# Improving a Minibinder Against a Plant NADP-Binding Domain, One Substitution at a Time

The target is the 6-phosphogluconate dehydrogenase NADP-binding domain-containing protein from Mesangiospermae.

Target sequence: MASPAPAPPAAAAGTTPPLRIGLAGLTSMGQNLALNIAEKGFPISVYNRTAAKVDATVSRAAKEGALPVLGHRYPRAFVLSLVRPHTVVLLVQAGRAVDATIDALVPYLDARDAIVDSGNEWY

Starting binder, a minibinder: FVRYTLDTMAELVKMIDKERARILEIVHTFLLEELEKAKKETGKVSDEIYNRFKSLDEKIIEANKEV

Folding the sequences together gives this model.
Amino acid sequence: MASPAPAPPAAAAGTTPPLRIGLAGLTSMGQNLALNIAEKGFPISVYNRTAAKVDATVSRAAKEGALPVLGHRYPRAFVLSLVRPHTVVLLVQAGRAVDATIDALVPYLDARDAIVDSGNEWY
Amino acid sequence: FVRYTLDTMAELVKMIDKERARILEIVHTFLLEELEKAKKETGKVSDEIYNRFKSLDEKIIEANKEV
Repeated sequence: MASPAPAPPAAAAGTTPPLRIGLAGLTSMGQNLALNIAEKGFPISVYNRTAAKVDATVSRAAKEGALPVLGHRYPRAFVLSLVRPHTVVLLVQAGRAVDATIDALVPYLDARDAIVDSGNEWY
Repeated sequence: FVRYTLDTMAELVKMIDKERARILEIVHTFLLEELEKAKKETGKVSDEIYNRFKSLDEKIIEANKEV
């Protein structure tokens, strides 16, 4: 019976990090986006400051066909689960929420890393 | 790190591997579809914003087809 974490363990040696893109911000739109990416066959790492939303996203992934979504409650594990250079899509409200999310991630980001700010104010 | 917006995401797409670029295309197209739904359901989305987003989506899709 395999019950591995859906993420590669942080200490796993010799395993290629499988996750190409991380998504931070798990409103219902963010959850739907993560599941859409996973359904197309791309494992995705997800992060949210509110852990209940991470749990909800992972639960939905399991129910919708064991989709490859890796949930993270903490910014370090989230960033370190990604292939270098790290690429993170933010789907959070502009202003304080996006600033707080970036501040949480900054300690673990390199100069070559990319953040894509979706600017969730367009609607 | 470097901070991109949806307006500049096409530049990032050109600089990363094809798999990540494909995922970013999926992201952009998804957001365009959500914007389109919001425009129809609420009327709060301007045509200018929608058209800009659609044009960027087309550029990203074209960049990924390259072959």

Nothing here was measured in a laboratory: the structures are computed, and each effect was called from how a structure prediction model scored the interface.

## 1. p.Tyr4Phe

The first trial makes the substitution p.Tyr4Phe in the binder's first strand. Predicted affinity is essentially unchanged, so the starting design remains the working design. Tyr4 packs against the target's Ala114 and Val116, while its backbone hydrogen-bonds with the backbone of target Ile115 and Asp117. Phe4 keeps all of these contacts. The two side chains differ only by a hydroxyl group, which probably contributes little here.

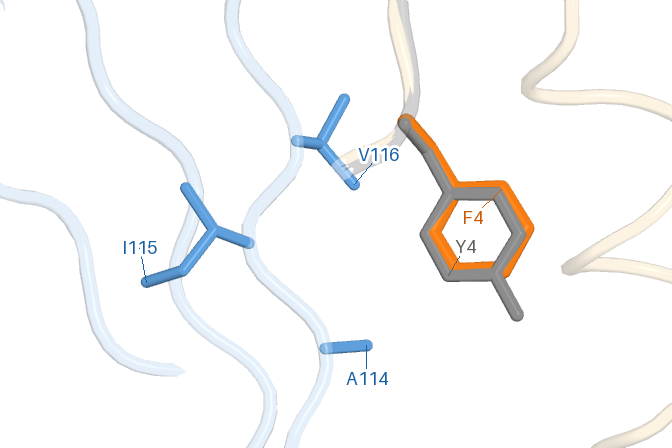
Close-up of p.Tyr4Phe, with the old side chain in gray, the new one in orange and the target's Ala114, Ile115 and Val116 in blue. Here and below, any dashes link polar atoms that lie close in one sampled model; the text follows the consensus of the predictions, so the two can differ.

## 2. p.Tyr4Ile

This trial returns to the same strand position with p.Tyr4Ile. The variant ranks level with the working design, which is kept. Ile4 retains the backbone hydrogen bonds with target Ile115 and Asp117 and still packs on Val116, but it no longer reaches Ala114. Binder Leu12, in the first helix, also loses its packing on Ala114. A likely reason for the tolerance is that isoleucine, though not aromatic, is still a bulky, greasy side chain.

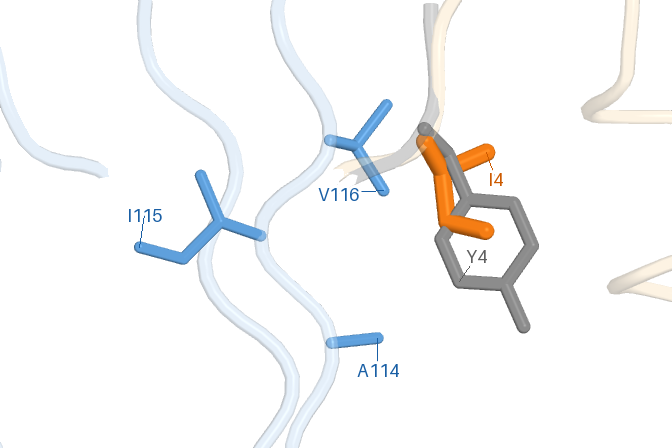
Close-up of p.Tyr4Ile beside the target's Ala114, Ile115 and Val116.

## 3. p.Val67Gln

The substitution p.Val67Gln falls on the last residue of the binder, in a loop. It is computed to be favorable, and the variant becomes the new working design. Neither Val67 nor Gln67 has a steady contact with the target. The one listed change is elsewhere, and it is a loss: binder Met9 no longer packs on target Val116. The contacts therefore do not explain the gain.

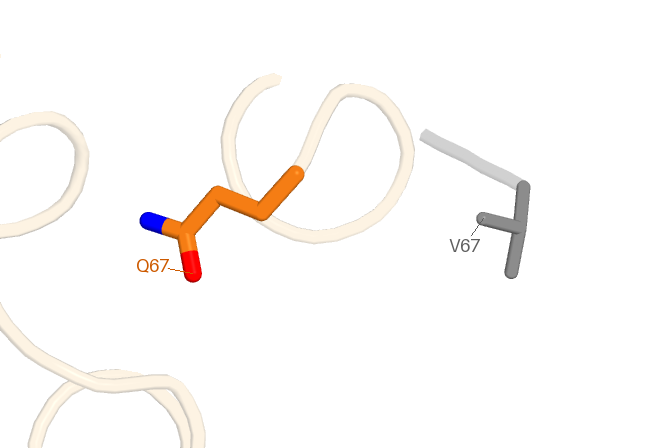
Close-up of p.Val67Gln, with the old binder laid over the new pose and no target residue near enough to be drawn.

## 4. p.Glu34Ala

Next comes p.Glu34Ala, in the binder's second helix. Predicted affinity neither rises nor falls appreciably, and the working design stays as it was. Glu34 rests against target Met29. Ala34 does the same and also touches Trp122, while binder Leu31 gains packing on Trp122 and binder Arg20 gains packing on the target's own Arg20. Since a small, uncharged residue serves equally well, the negative charge at position 34 is probably not important.

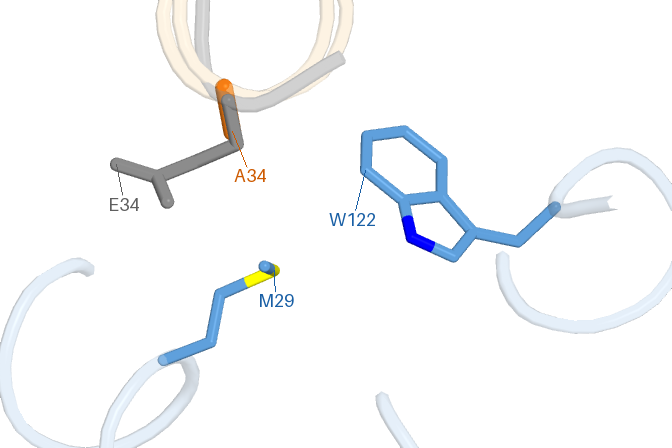
Close-up of p.Glu34Ala beside the target's Met29 and Trp122.

## 5. p.Ala38Val

The substitution p.Ala38Val sits one turn further along the second helix. It makes no clear difference to predicted binding, so the working design is retained. Ala38 has only a marginal contact with target Tyr123, and Val38 has no steady contact at all. Little was at stake in this contact, which may be why the larger side chain neither helps nor hurts.

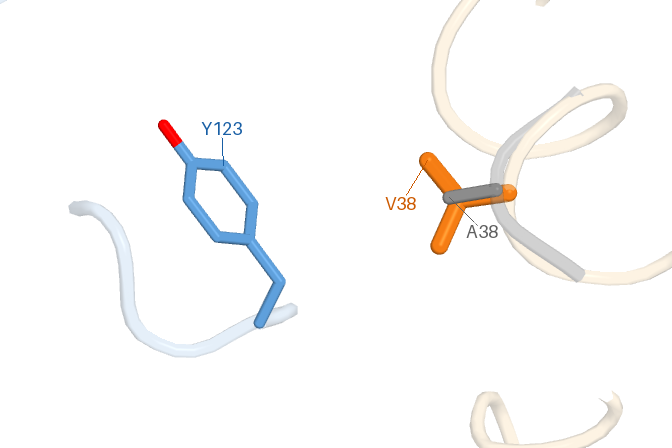
Close-up of p.Ala38Val beside the target's Tyr123.

## 6. p.Leu35Gln

Still in the second helix, this trial tests p.Leu35Gln. The variant ranks worse, and the working design is unchanged. Leu35 packs on target Tyr123; Gln35 makes only slight contact with Tyr123 and Trp122. Nearby, binder Phe53 in the third helix loses its packing on Trp122. Two contacts appear elsewhere, from binder Met9 to target Val116 and from binder Arg20 to target Arg20, but they do not rescue the prediction. The polar amide of glutamine is probably a poorer partner for this aromatic patch than leucine's greasy side chain.

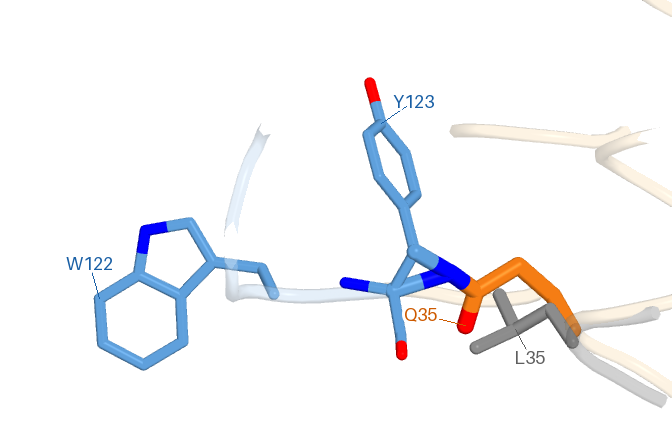
Close-up of p.Leu35Gln beside the target's Trp122 and Tyr123.

## 7. p.Val2Lys

The substitution p.Val2Lys returns to the first strand. Its predicted effect is neutral, and the working design carries on. Val2 meets the target through its backbone, which hydrogen-bonds with the backbone of Asp113 and Ile115. Lys2 keeps both bonds, and its positive charge forms no listed salt bridge with the target. Because the contacts here belong to the backbone, the identity of the side chain probably matters less.

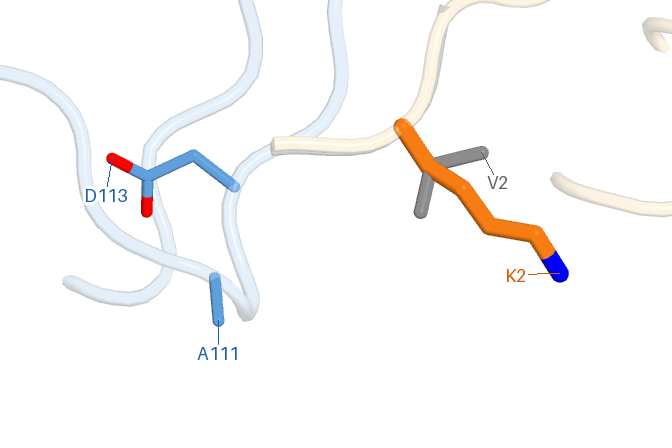
Close-up of p.Val2Lys beside the target's Ala111 and Asp113.

## 8. p.Arg20Met

This trial replaces a charged residue near the start of the second helix: p.Arg20Met. The change is predicted to diminish binding, so the working design is kept. The side chain of binder Arg20 hydrogen-bonds to the backbone of target Arg84 and Pro85 and to Thr87, and it packs on Leu19 and Pro85. Met20 packs on target Arg20 and Thr87 but has none of those hydrogen bonds. Binder Ile23 also loses its packing on target Ile37, although binder Asp17 gains a salt bridge with target Arg20. The likeliest cost is the lost hydrogen bonding, which methionine's nonpolar side chain cannot replace.

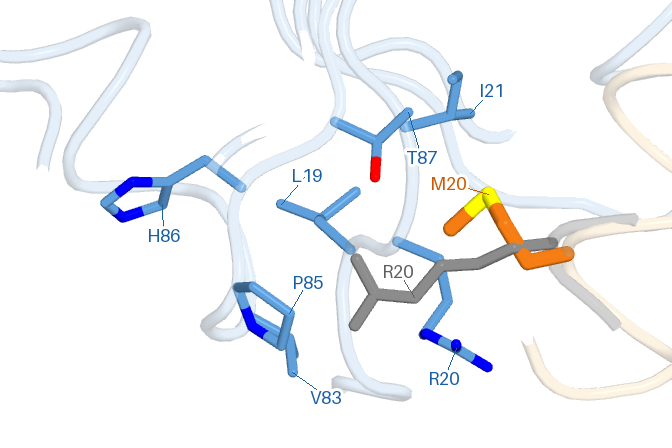
Close-up of p.Arg20Met beside target residues including Leu19, Arg20, Pro85 and Thr87.

## 9. p.Leu31Phe

In the middle of the second helix, the trial makes p.Leu31Phe. Predicted affinity is higher, and the variant is adopted as the working design, now carrying Gln67 and Phe31. Leu31 had only light contact with target Met29, Leu91 and Ser118. Phe31 packs firmly on all three and adds Leu33. Elsewhere, binder Met9 regains packing on target Val116, and binder Arg20 packs on target Arg20. The larger aromatic side chain probably fills this mostly greasy area better than leucine does.

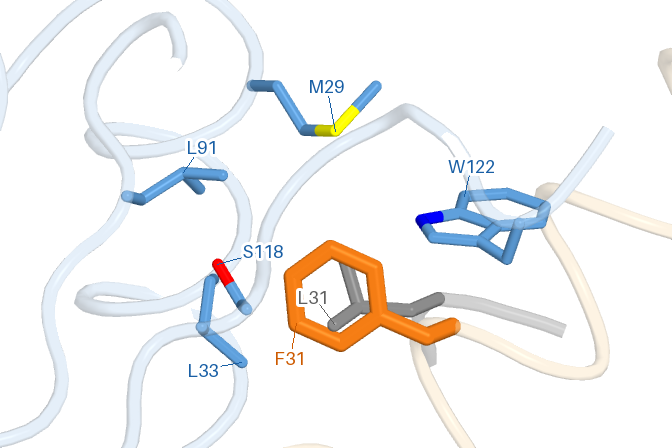
Close-up of p.Leu31Phe beside the target's Met29, Leu33, Leu91, Ser118 and Trp122.

## 10. p.Glu34Lys

Position 34 is tried again, this time with its charge reversed: p.Glu34Lys. The variant ranks about even with the working design, which remains in place. Glu34 packs on target Met29, whereas Lys34 has no steady contact with the target. Binder Ile23 also stops packing on target Arg20. Neither loss registers in the ranking, and alanine was tolerated here too, so this position probably places little demand on charge.

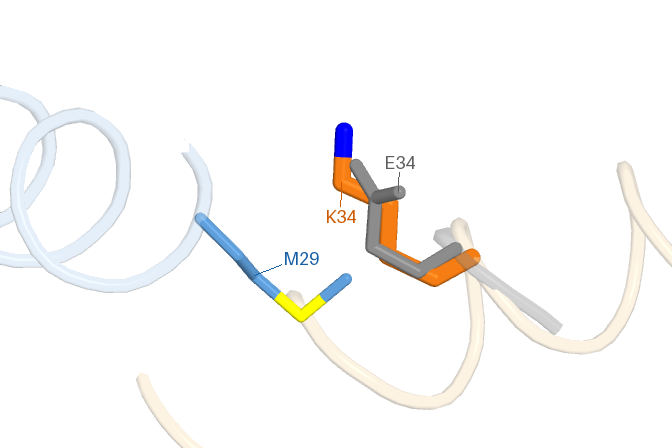
Close-up of p.Glu34Lys beside the target's Met29.

## 11. p.Ile23Phe

The substitution p.Ile23Phe enlarges a side chain in the second helix. It is computed to be strongly unfavorable, with a large drop in predicted affinity, and the working design is unchanged. Ile23 packs on target Arg20, Ile21, Ile37 and Phe42; Phe23 keeps all but Arg20. Around it, binder Glu19 loses its salt bridge with target Arg20 and its packing on Phe42, turning to Leu19 instead. Binder Arg20 gains packing on Leu19 and a hydrogen bond to the backbone of Val83. Perhaps the bulky, rigid ring fits this spot poorly and disturbs its neighbors.

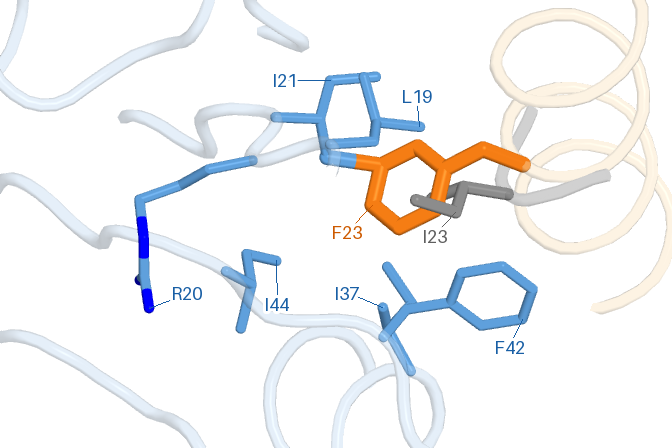
Close-up of p.Ile23Phe beside target residues including Arg20, Ile21, Ile37 and Phe42.

## 12. p.Ile23Met

The same position now receives p.Ile23Met. This time predicted affinity holds steady, and the working design is kept. Met23 still packs on target Arg20, Ile21 and Phe42 but gives up Ile37, while binder Leu24 gains packing on Thr87. Methionine is nonpolar like isoleucine and more flexible than phenylalanine, which may be why it is accommodated.

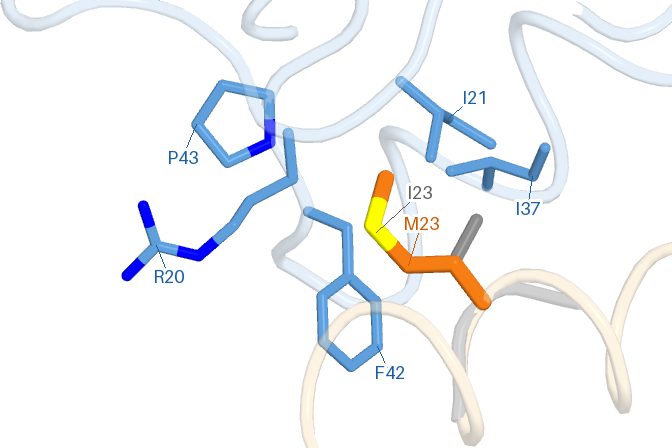
Close-up of p.Ile23Met beside target residues including Arg20, Ile21, Ile37 and Phe42.

## 13. p.Leu35His

Position 35, which earlier held glutamine in a trial, is now given an aromatic but polar residue: p.Leu35His. The variant ranks far worse than the working design, which stays. Both Leu35 and His35 pack on target Trp122, so the listed contacts do not account for so large a fall. A tentative reading, consistent with the glutamine result, is that a polar side chain is poorly suited to this greasy position even when it touches the same residue.

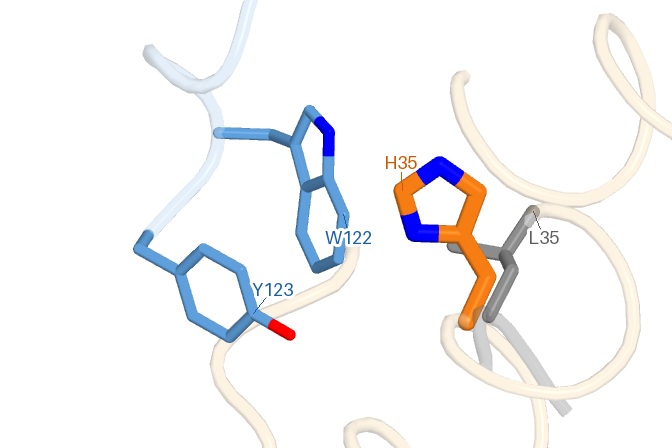
Close-up of p.Leu35His beside the target's Trp122 and Tyr123.

## 14. p.Arg22Tyr

In the second helix, p.Arg22Tyr exchanges a positive charge for an aromatic ring. Predicted binding is practically the same, and the working design is retained. Arg22 packs on target Phe42, and so does Tyr22. Either side chain can evidently cover Phe42 in the model, and the arginine has no listed salt bridge to lose.

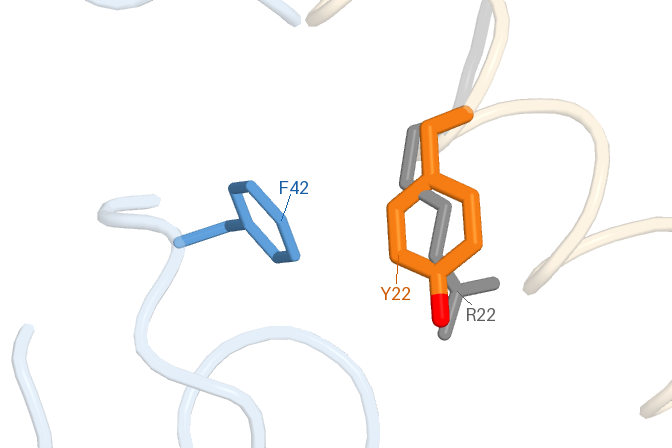
Close-up of p.Arg22Tyr beside the target's Phe42.

## 15. p.Tyr4Gly

The strand position from the first two trials is stripped of its side chain by p.Tyr4Gly. Predicted affinity falls steeply, and the working design is left as it was. Gly4 keeps the backbone hydrogen bonds with target Ile115 and Asp117 but loses the packing on Ala114 and Val116. Other contacts go as well: binder Phe1's backbone hydrogen bond with Asp110, Leu12's packing on Ala114 and Glu19's packing on target Arg20. A few new contacts, from binder Arg20 to Pro85, Ile23 to Leu19 and Phe30 to Asn36, do not make up for this. The backbone bonds alone are probably not enough without a sizeable side chain beside them.

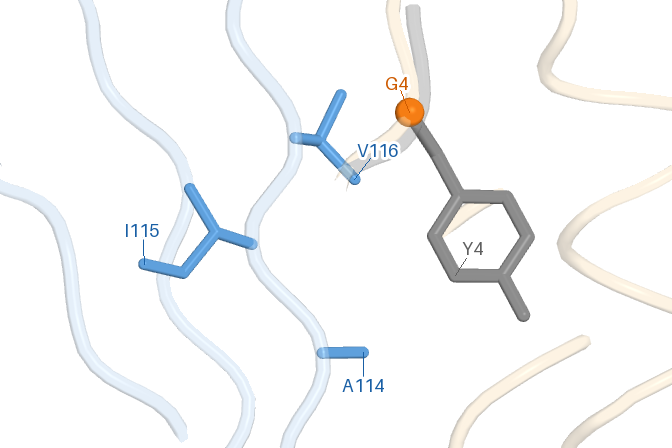
Close-up of p.Tyr4Gly beside the target's Ala114, Ile115 and Val116.

## 16. p.Ala63His

The substitution p.Ala63His lies in the third helix. It is predicted to boost binding, and the variant becomes the working design. Neither Ala63 nor His63 has a steady contact with the target. At a distance, binder Glu19 gives up its packing and salt bridge with target Arg20, and binder Arg20 leaves that residue too; both now pack on Leu19. Binder Ile26 gains packing on Ile37. How a residue away from the interface would bring this about is not clear from the contacts.

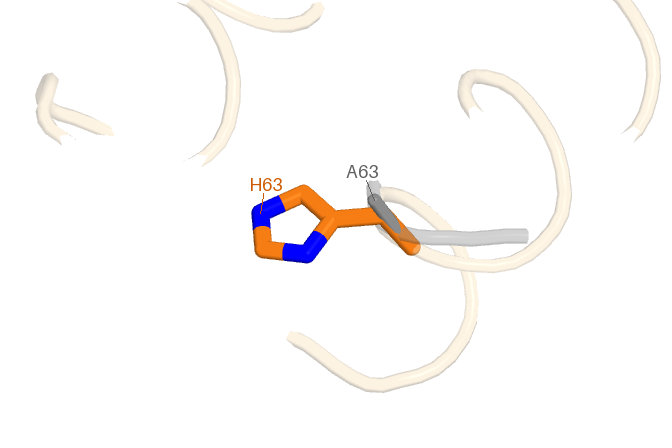
Close-up of p.Ala63His, with no target residue near enough to be drawn.

## The final design

The last working design is also the best overall. It combines p.Leu31Phe + p.Ala63His + p.Val67Gln, and its predicted affinity is far higher than that of the starting design, with a confidently modelled interface.

Final binder: FVRYTLDTMAELVKMIDKERARILEIVHTFFLEELEKAKKETGKVSDEIYNRFKSLDEKIIEHNKEQ

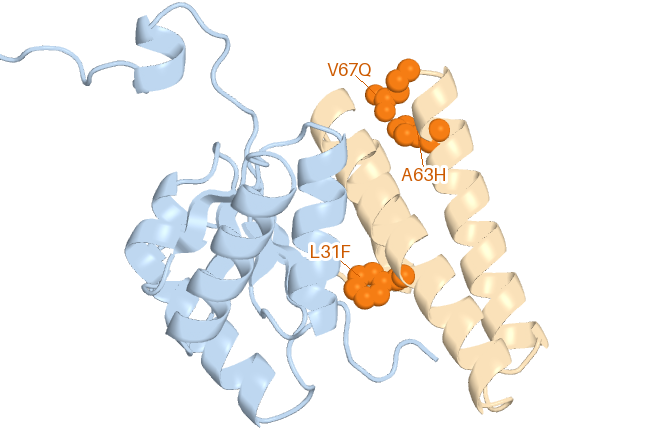
The whole final complex, with the target in pale blue, the binder in pale orange and the side chains that differ from the start shown as orange spheres.

## What this target wants from a binder

The predictions favor a first strand that pairs with the target through its backbone, at Asp110, Asp113, Ile115 and Asp117. Within it, position 4 needs a bulky, largely nonpolar side chain against Val116: tyrosine, phenylalanine and isoleucine are all tolerated, but glycine is not. Position 2 accepts valine or lysine, since its contacts come from the backbone. Binder Arg3, which forms a salt bridge with target Asp117, was never varied, so its importance remains untested.

The second helix carries much of the rest. Arginine is favored over methionine at position 20, where it hydrogen-bonds to the loop at Arg84 and Pro85 and to Thr87. Position 23 suits isoleucine or methionine near Ile21 and Phe42, while phenylalanine is best avoided. At position 31, phenylalanine is favored over leucine because it covers Met29, Leu33 and Leu91 more fully. Position 35, facing Trp122 and Tyr123, favors leucine, and the polar glutamine and histidine both cost predicted affinity. Positions 22, 34 and 38 are more forgiving of the changes tried.

Two cautions remain. The salt bridge from binder Glu19 to target Arg20 disappears in one variant that ranks far worse and in another that ranks better, so it does not look decisive. And two of the three adopted substitutions, at positions 63 and 67, never touch the target. Their benefit is predicted but unexplained, so they are weaker guides to new designs than the contacts at positions 4, 20, 31 and 35.